A nanobody against bacterial chorismate mutase

The binder covered a mostly helical surface of bacterial chorismate mutase, where a tryptophan and a group of aliphatic side chains lay among arginines, lysines and glutamates. All structures and outcomes here were computed rather than measured, with the effect of each change inferred from a prediction of the complex.

Target sequence: MKPEDCQDMGDVRTEIDRLDAALIDLLAERWGYVDRAWQLKANPAEATVPWRIQEVIDKVRTRAETEGLPPSLAEALWRQIIGWGIQYEEEKLRQK

Starting nanobody: EVQLLESGGGEVQPGGSLRLSCAASGFTFSSYPMSWYRQAPGKQREWVSTILSSGKIYYAESVKGRFTISRDNAKNTLYLQMSSLRAEDTAVYYCAKYDYDENSLSDYFEPVYWGQGTLVTVKP

Residues were numbered sequentially along each chain, not by an antibody scheme. At the start, binder W47, T50, L52, Y58, Y98 and F109 surrounded target W51. The CDR3 loop made backbone hydrogen bonds to target R52 and K59, and salt bridges with R30 and K41. Each variant was made from, and compared with, the best design so far, called the parent sequence.

1. S104G removed the side chain of a CDR3 serine that made a backbone hydrogen bond to target R52. Predicted binding was weaker, and the variant could not be placed reliably on the target. Glycine can make the same backbone bond, so the cost may have come from a more flexible loop.

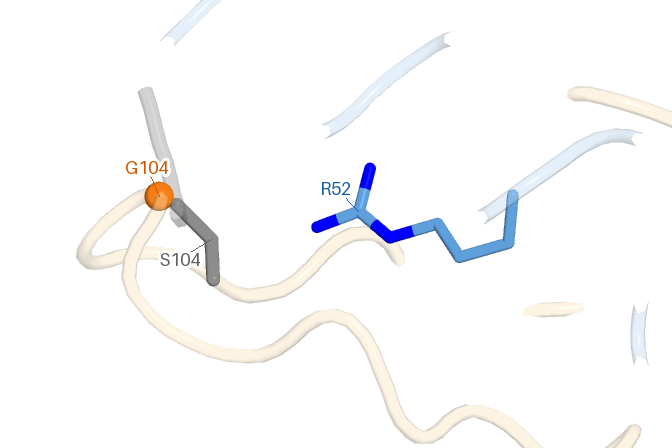
S104G laid onto the parent's pose near target R52, with the old side chain gray, the new residue orange and the target blue. These views use one predicted model apiece and draw its polar contacts as dashes; a bond that most other predictions lack is treated as absent in the text.

2. L52T, Y58Q and L105I were made together. In CDR2, L52 had rested against target W51 and E55, and Y58 against W51; in CDR3, L105 had touched target K59. The modelled interaction got weaker. No dependable pose emerged, and although thinner cover over W51 was a plausible cause, no single change could be blamed.

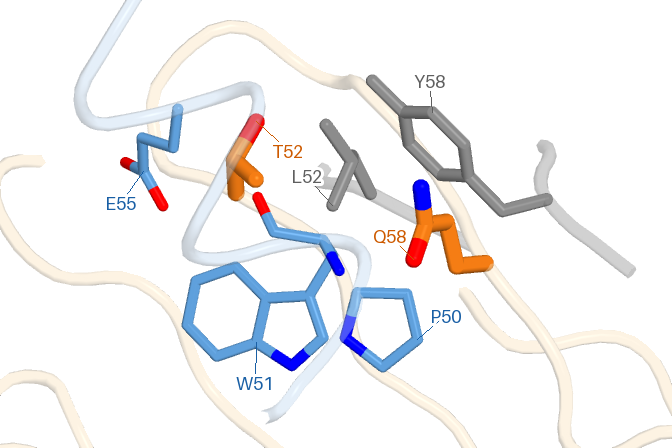
Y58Q and L52T with target P50, W51 and E55.

3. Y58I alone exchanged the CDR2 ring beside target W51 for a branched aliphatic group. Predicted affinity fell, and the binder's position became uncertain. Hydrophobicity alone seemed insufficient here, perhaps because a flat ring fits better against tryptophan.

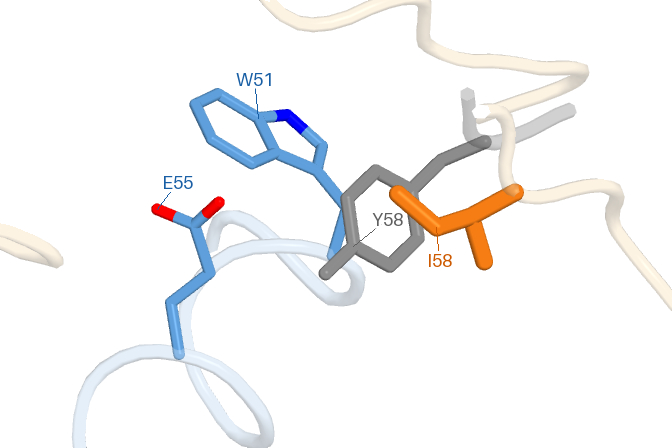
Y58I with target W51 and E55.

4. D107Y replaced a CDR3 aspartate that formed a salt bridge with target R30 and touched I82. Predicted binding was about the same, and the parent sequence was kept. The tyrosine lay against target T48, I82 and I86, while binder W47 and E102 gained contacts and Y108 lost target V34. The gains may have roughly repaid the missing salt bridge.

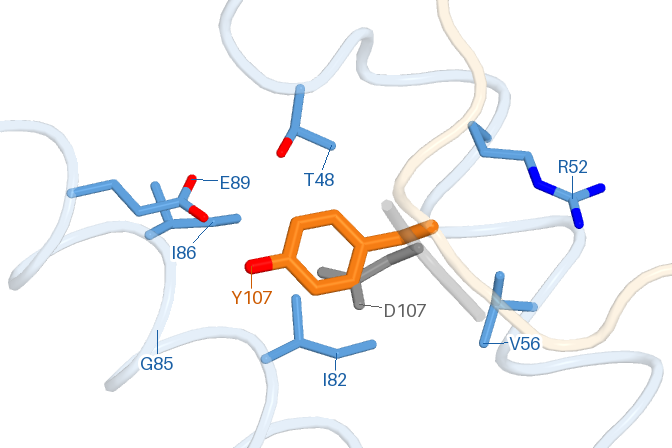
D107Y among target T48, R52, I82 and I86.

5. L105V, S106R and F109L all fell in CDR3. L105 had touched target K59, S106 had made a backbone hydrogen bond to R52, and F109 had leaned on W51 and R52. This variant was predicted to bind more weakly. Without a trustworthy pose, the cause stayed open: an arginine near target R52 could be repelled, or the smaller hydrophobic residues could leave gaps.

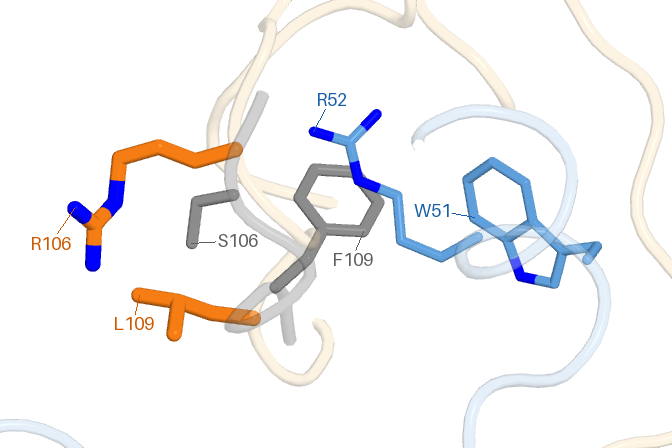
F109L and S106R laid onto the parent's pose, with target W51 and R52.

6. T50R and Y58D altered CDR2 neighbours of target W51, to which T50 was hydrogen bonded, while S106A altered a CDR3 residue with a backbone bond to target R52. The set was predicted to weaken binding. The complex was too uncertain to read, but a long arginine and the loss of the ring at 58 may have disrupted the site around the tryptophan.

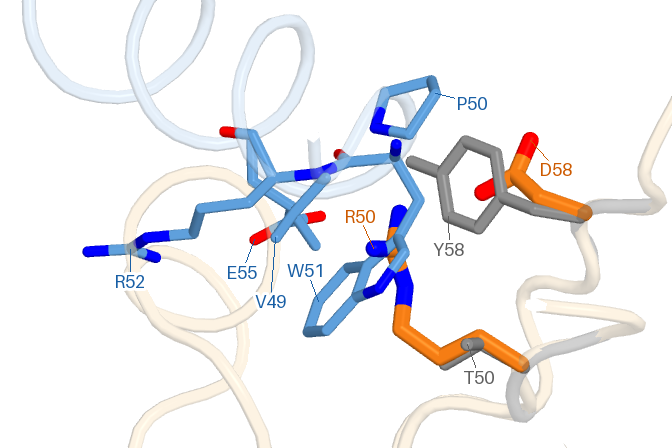
Y58D and T50R laid onto the parent's pose, near target P50, W51 and R52.

7. E110Y replaced a CDR3 glutamate that paired with target K41 but also sat near the like-charged E46. Predicted affinity held about level, and the change was not kept. The tyrosine rested on target E46, and binder W47 reached V49. Removing an attraction and a repulsion together may have left little net effect.

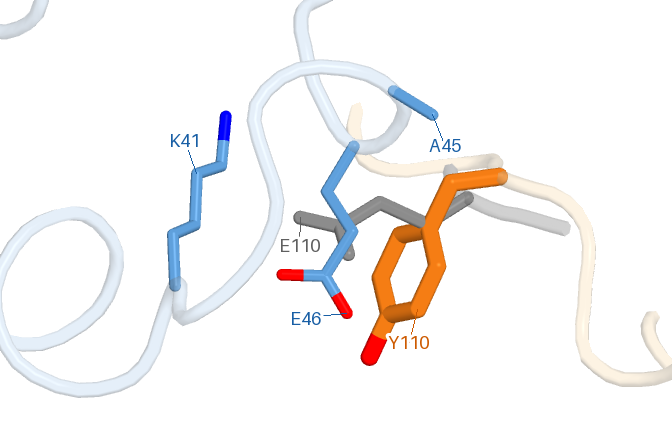
E110Y with target K41, A45 and E46.

8. K56Y, S104E and D107I came together. K56 in CDR2 had formed a salt bridge with target D58, S104 had its backbone bond to R52, and D107 met R30 and I82. The modelled interaction was essentially unchanged, so the parent sequence stayed. Binder I107 nestled among target R52, I53, V56, I82 and I86, and E104 made backbone bonds to R52 and K59. Binder Y56 found no lasting partner and L52 lost target E55, so gains and losses may have cancelled.

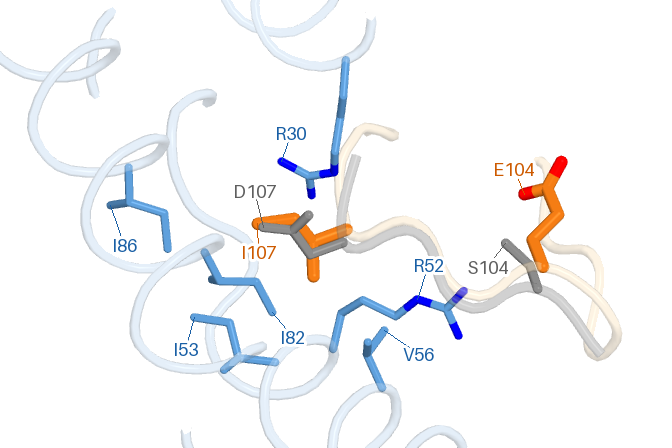
D107I and S104E with target R30, R52, I53, V56, I82 and I86.

9. L105Y, Y108F and E110A changed CDR3 residues that had met, respectively, target K59, the V34 and A37 patch, and K41. Predicted binding stayed much the same, and none was carried forward. Y105 spread across target K59, V60 and R63, F108 added target Y33, and A110 had no consistent contact. Broader packing possibly made up for the lost salt bridge, or that bridge was worth little.

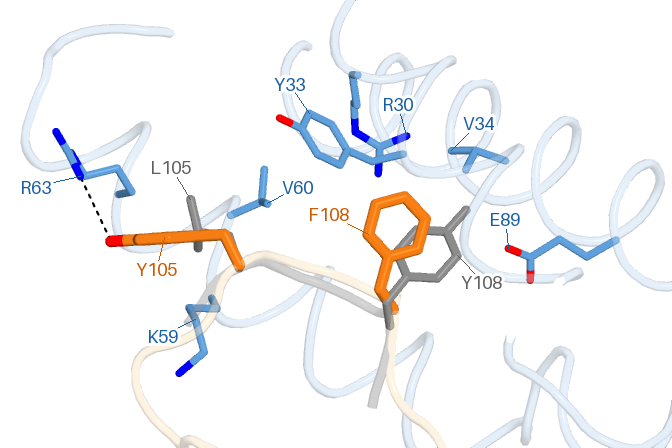
Y108F and L105Y with target Y33, V34, K59, V60 and R63.

10. D107I was made alone, replacing the aspartate beside target R30 and I82. Predicted affinity rose, and this variant became the parent sequence. The isoleucine contacted target R52, I53, V56, I82 and I86, a largely nonpolar hollow that probably rewarded a compact hydrophobic group. Elsewhere, binder R45 paired with target E46, Y100 touched E55, and S104 gained a backbone bond to K59. By comparison, K56Y, S104E or both had apparently offset this benefit in variant 8.

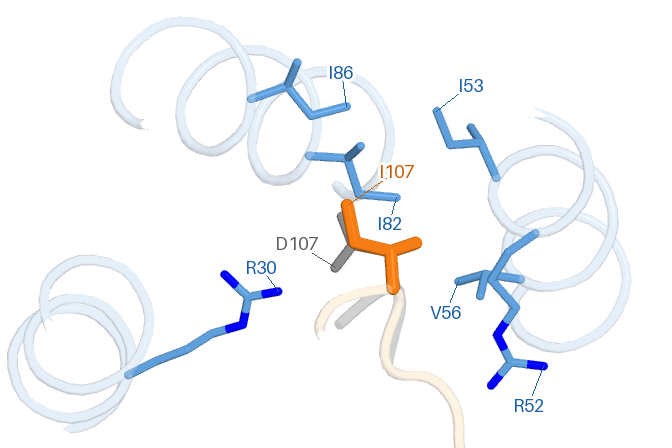
D107I with target R30, R52, I53, V56, I82 and I86.

11. D99E, Y108Q and P111K were combined in CDR3. Of the old residues, only Y108 had a persistent contact, with target V34 and A37. The variant was predicted to bind more tightly, and all three changes were kept. Q108 hydrogen bonded to target K41 and E89, as an amide can by both accepting and donating, while E99 and K111 had no regular partners. Binder Y37 and R45 reached target A45, R45 lost its salt bridge, and Y100 moved from target E55 to R52. The glutamine was a plausible contributor, though it was never tested alone.

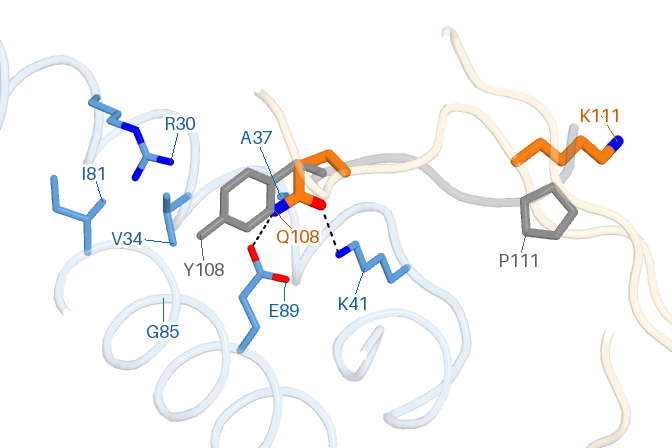
Y108Q and P111K with target V34, A37, K41 and E89.

12. E102K, S104Y and L105Q altered the middle of CDR3. E102 had made backbone bonds to target R52 and K59, S104 had made one to R52, and L105 had lain against K59 and V60. Predicted binding was far weaker, with no reliable placement of the binder. A charge reversal near basic target residues, bulk at 104 and a polar group at 105 could each have contributed.

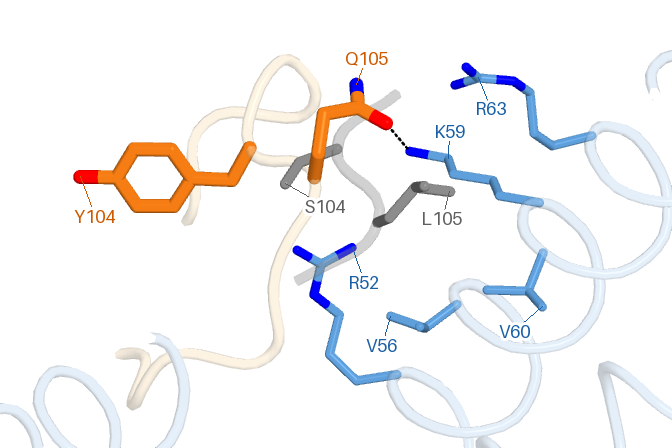
L105Q and S104Y with target R52, V56, K59, V60 and R63.

13. Y98N, N103Q and F109I were also in CDR3. Y98 had both touched and hydrogen bonded to target W51, N103 had only grazed K59, and F109 had covered V49, W51 and R52. The modelled interaction got much weaker. No clear pose remained, but losing two aromatic rings beside the tryptophan seemed a likely reason.

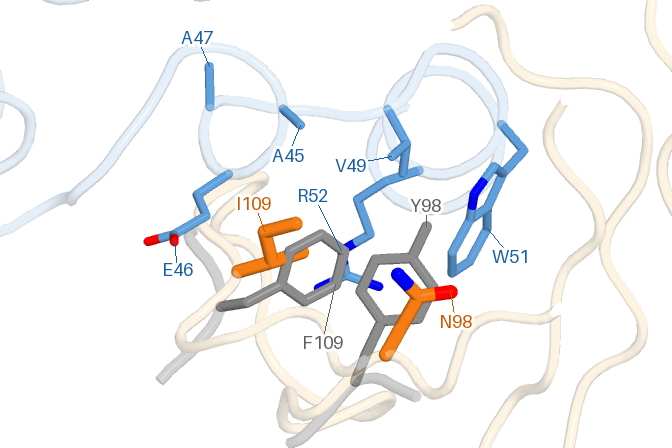
F109I and Y98N with target E46, V49, W51 and R52.

14. I107L moved the branch point of the side chain lodged among target V49, R52, I53, V56, I82 and I86. Predicted affinity fell. Leucine no longer reached V49 or I86, binder Y98 lost its hydrogen bond to target W51, and E102 lost its backbone bond to R52. As the two residues are isomers, shape probably mattered more than hydrophobicity.

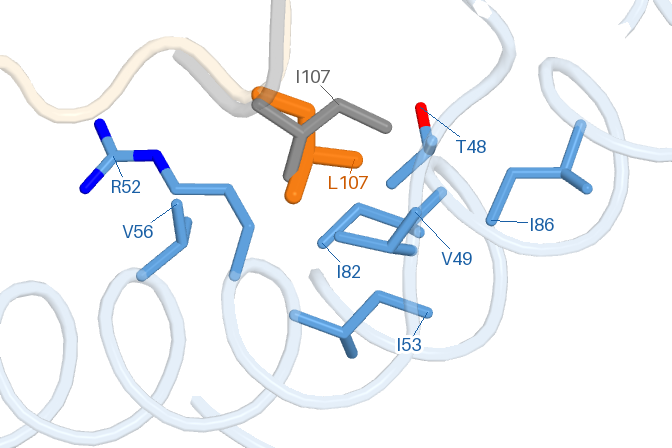
I107L with target V49, R52, I53, V56, I82 and I86.

15. T50D and Y98F changed two neighbours of target W51, removing the hydroxyl of the hydrogen-bonded Y98, while I107D restored the starting residue at the nonpolar hollow. Together they were predicted to strengthen binding, and they entered the parent sequence. D50 stayed against target W51, F98 met E46 and V49, and D107 touched only I82. Binder F109 shifted from target V49 and W51 to K41 and E46, and Y100 reached V49. The contacts did not readily explain the gain; a rearranged CDR3 may have outweighed the packing lost at 107.

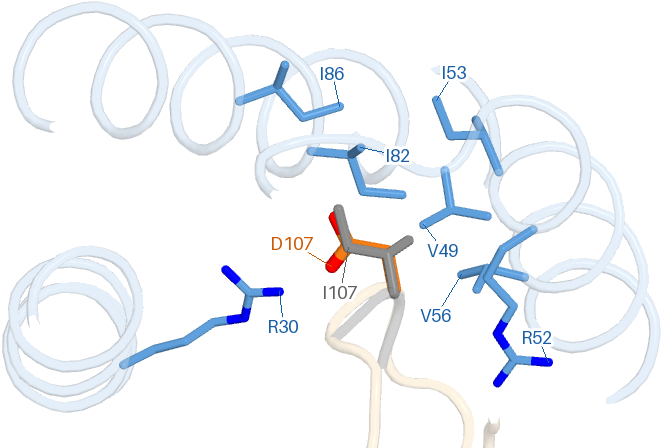
I107D with target R30, R52, V56, I82 and I86.

16. S104I put a branched hydrophobic residue in place of the serine with the backbone bond to target R52. Predicted affinity fell sharply. That bond survived, but binder F98 lost target E46 and Y100 lost V49, while V112 gained E46. These modest shifts hardly accounted for so large a drop, though isoleucine may have strained the loop.

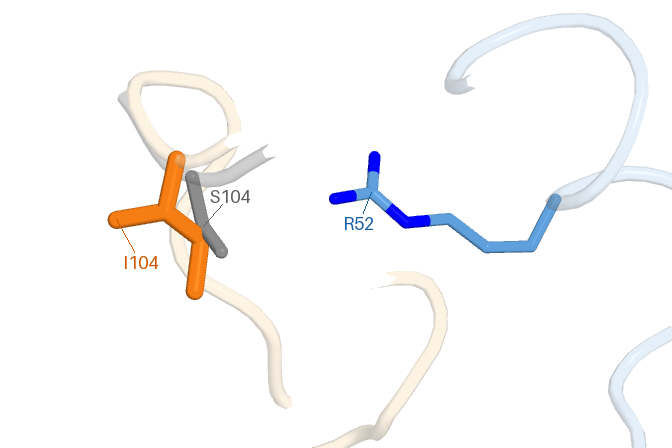
S104I beside target R52.

17. L52N and Y58H changed CDR2 residues lying against target W51, and E110D shortened a CDR3 glutamate that by then had no stable partner. Predicted binding was stronger, and the changes were kept. H58 remained on W51, whereas N52 and D110 made no sustained contact. Binder S35, Y37 and W47 closed onto W51 as P33 left it, and contacts from binder R45 to target N43 and F98 to E46 lapsed. Histidine preserved a flat ring, and the smaller CDR2 residues may have let the tryptophan settle toward the framework, but their roles were not separated.

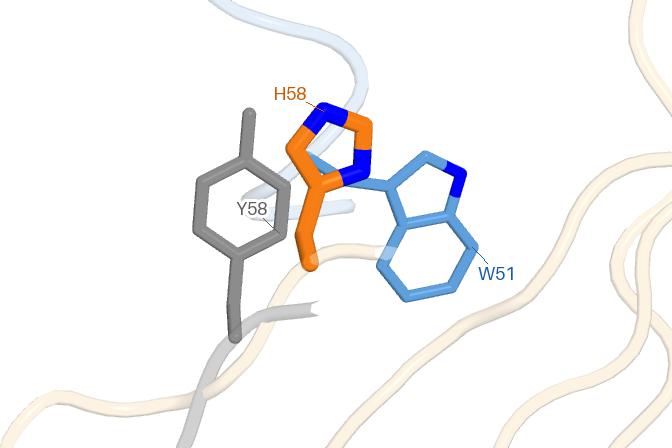
Y58H beside target W51.

Variant 17 was the best design overall. It was predicted to bind far more tightly than the start, with a confidently modelled interface. It carried T50D, L52N, Y58H, Y98F, D99E, Y108Q, E110D and P111K, with position 107 back at aspartate.

Final nanobody: EVQLLESGGGEVQPGGSLRLSCAASGFTFSSYPMSWYRQAPGKQREWVSDINSSGKIHYAESVKGRFTISRDNAKNTLYLQMSSLRAEDTAVYYCAKFEYDENSLSDQFDKVYWGQGTLVTVKP

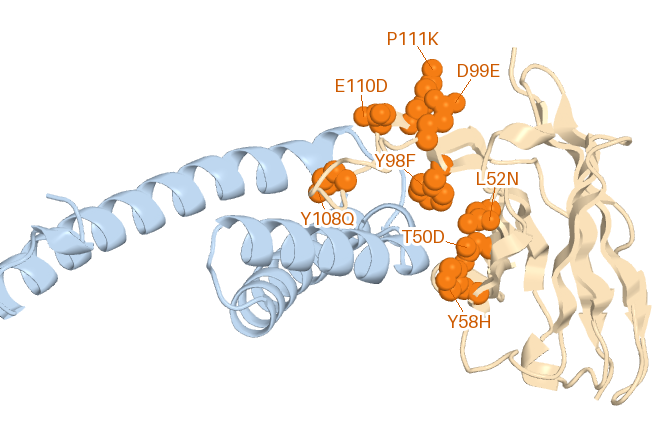
The whole final complex, with the target pale blue, the binder pale orange and side chains that differ from the start as orange spheres.

The predictions favored, above all, a binder that enclosed target W51. In the final design, binder S35, Y37, W47, D50, H58 and F98 lined that site, and Y100 supplied a hydrogen bond. A flat ring, tyrosine or histidine, appeared to suit position 58, where isoleucine did not. Aromatic residues at 98 and 109 also seemed preferable, although they were removed only alongside other changes.

At target R52 and K59, the predictions favored backbone hydrogen bonds from binder residues 101, 102 and 104, with L105 lying across K59 and V60. Serine was the safest choice at 104, since glycine weakened predicted binding and isoleucine weakened it greatly. Variants that put a positive charge at 102 or 106, near these basic residues, also fared poorly, again in combination.

Position 107 depended on its surroundings: isoleucine was favored over aspartate and leucine in single changes, yet the best design held aspartate, restored along with T50D and Y98F. Glutamine at 108 offered a polar link to target K41 and E89, while position 110 tolerated varied side chains. Overall, the predictions favored keeping the rings around the tryptophan and avoiding extra flexibility, bulk or positive charge where CDR3 ran past target R52.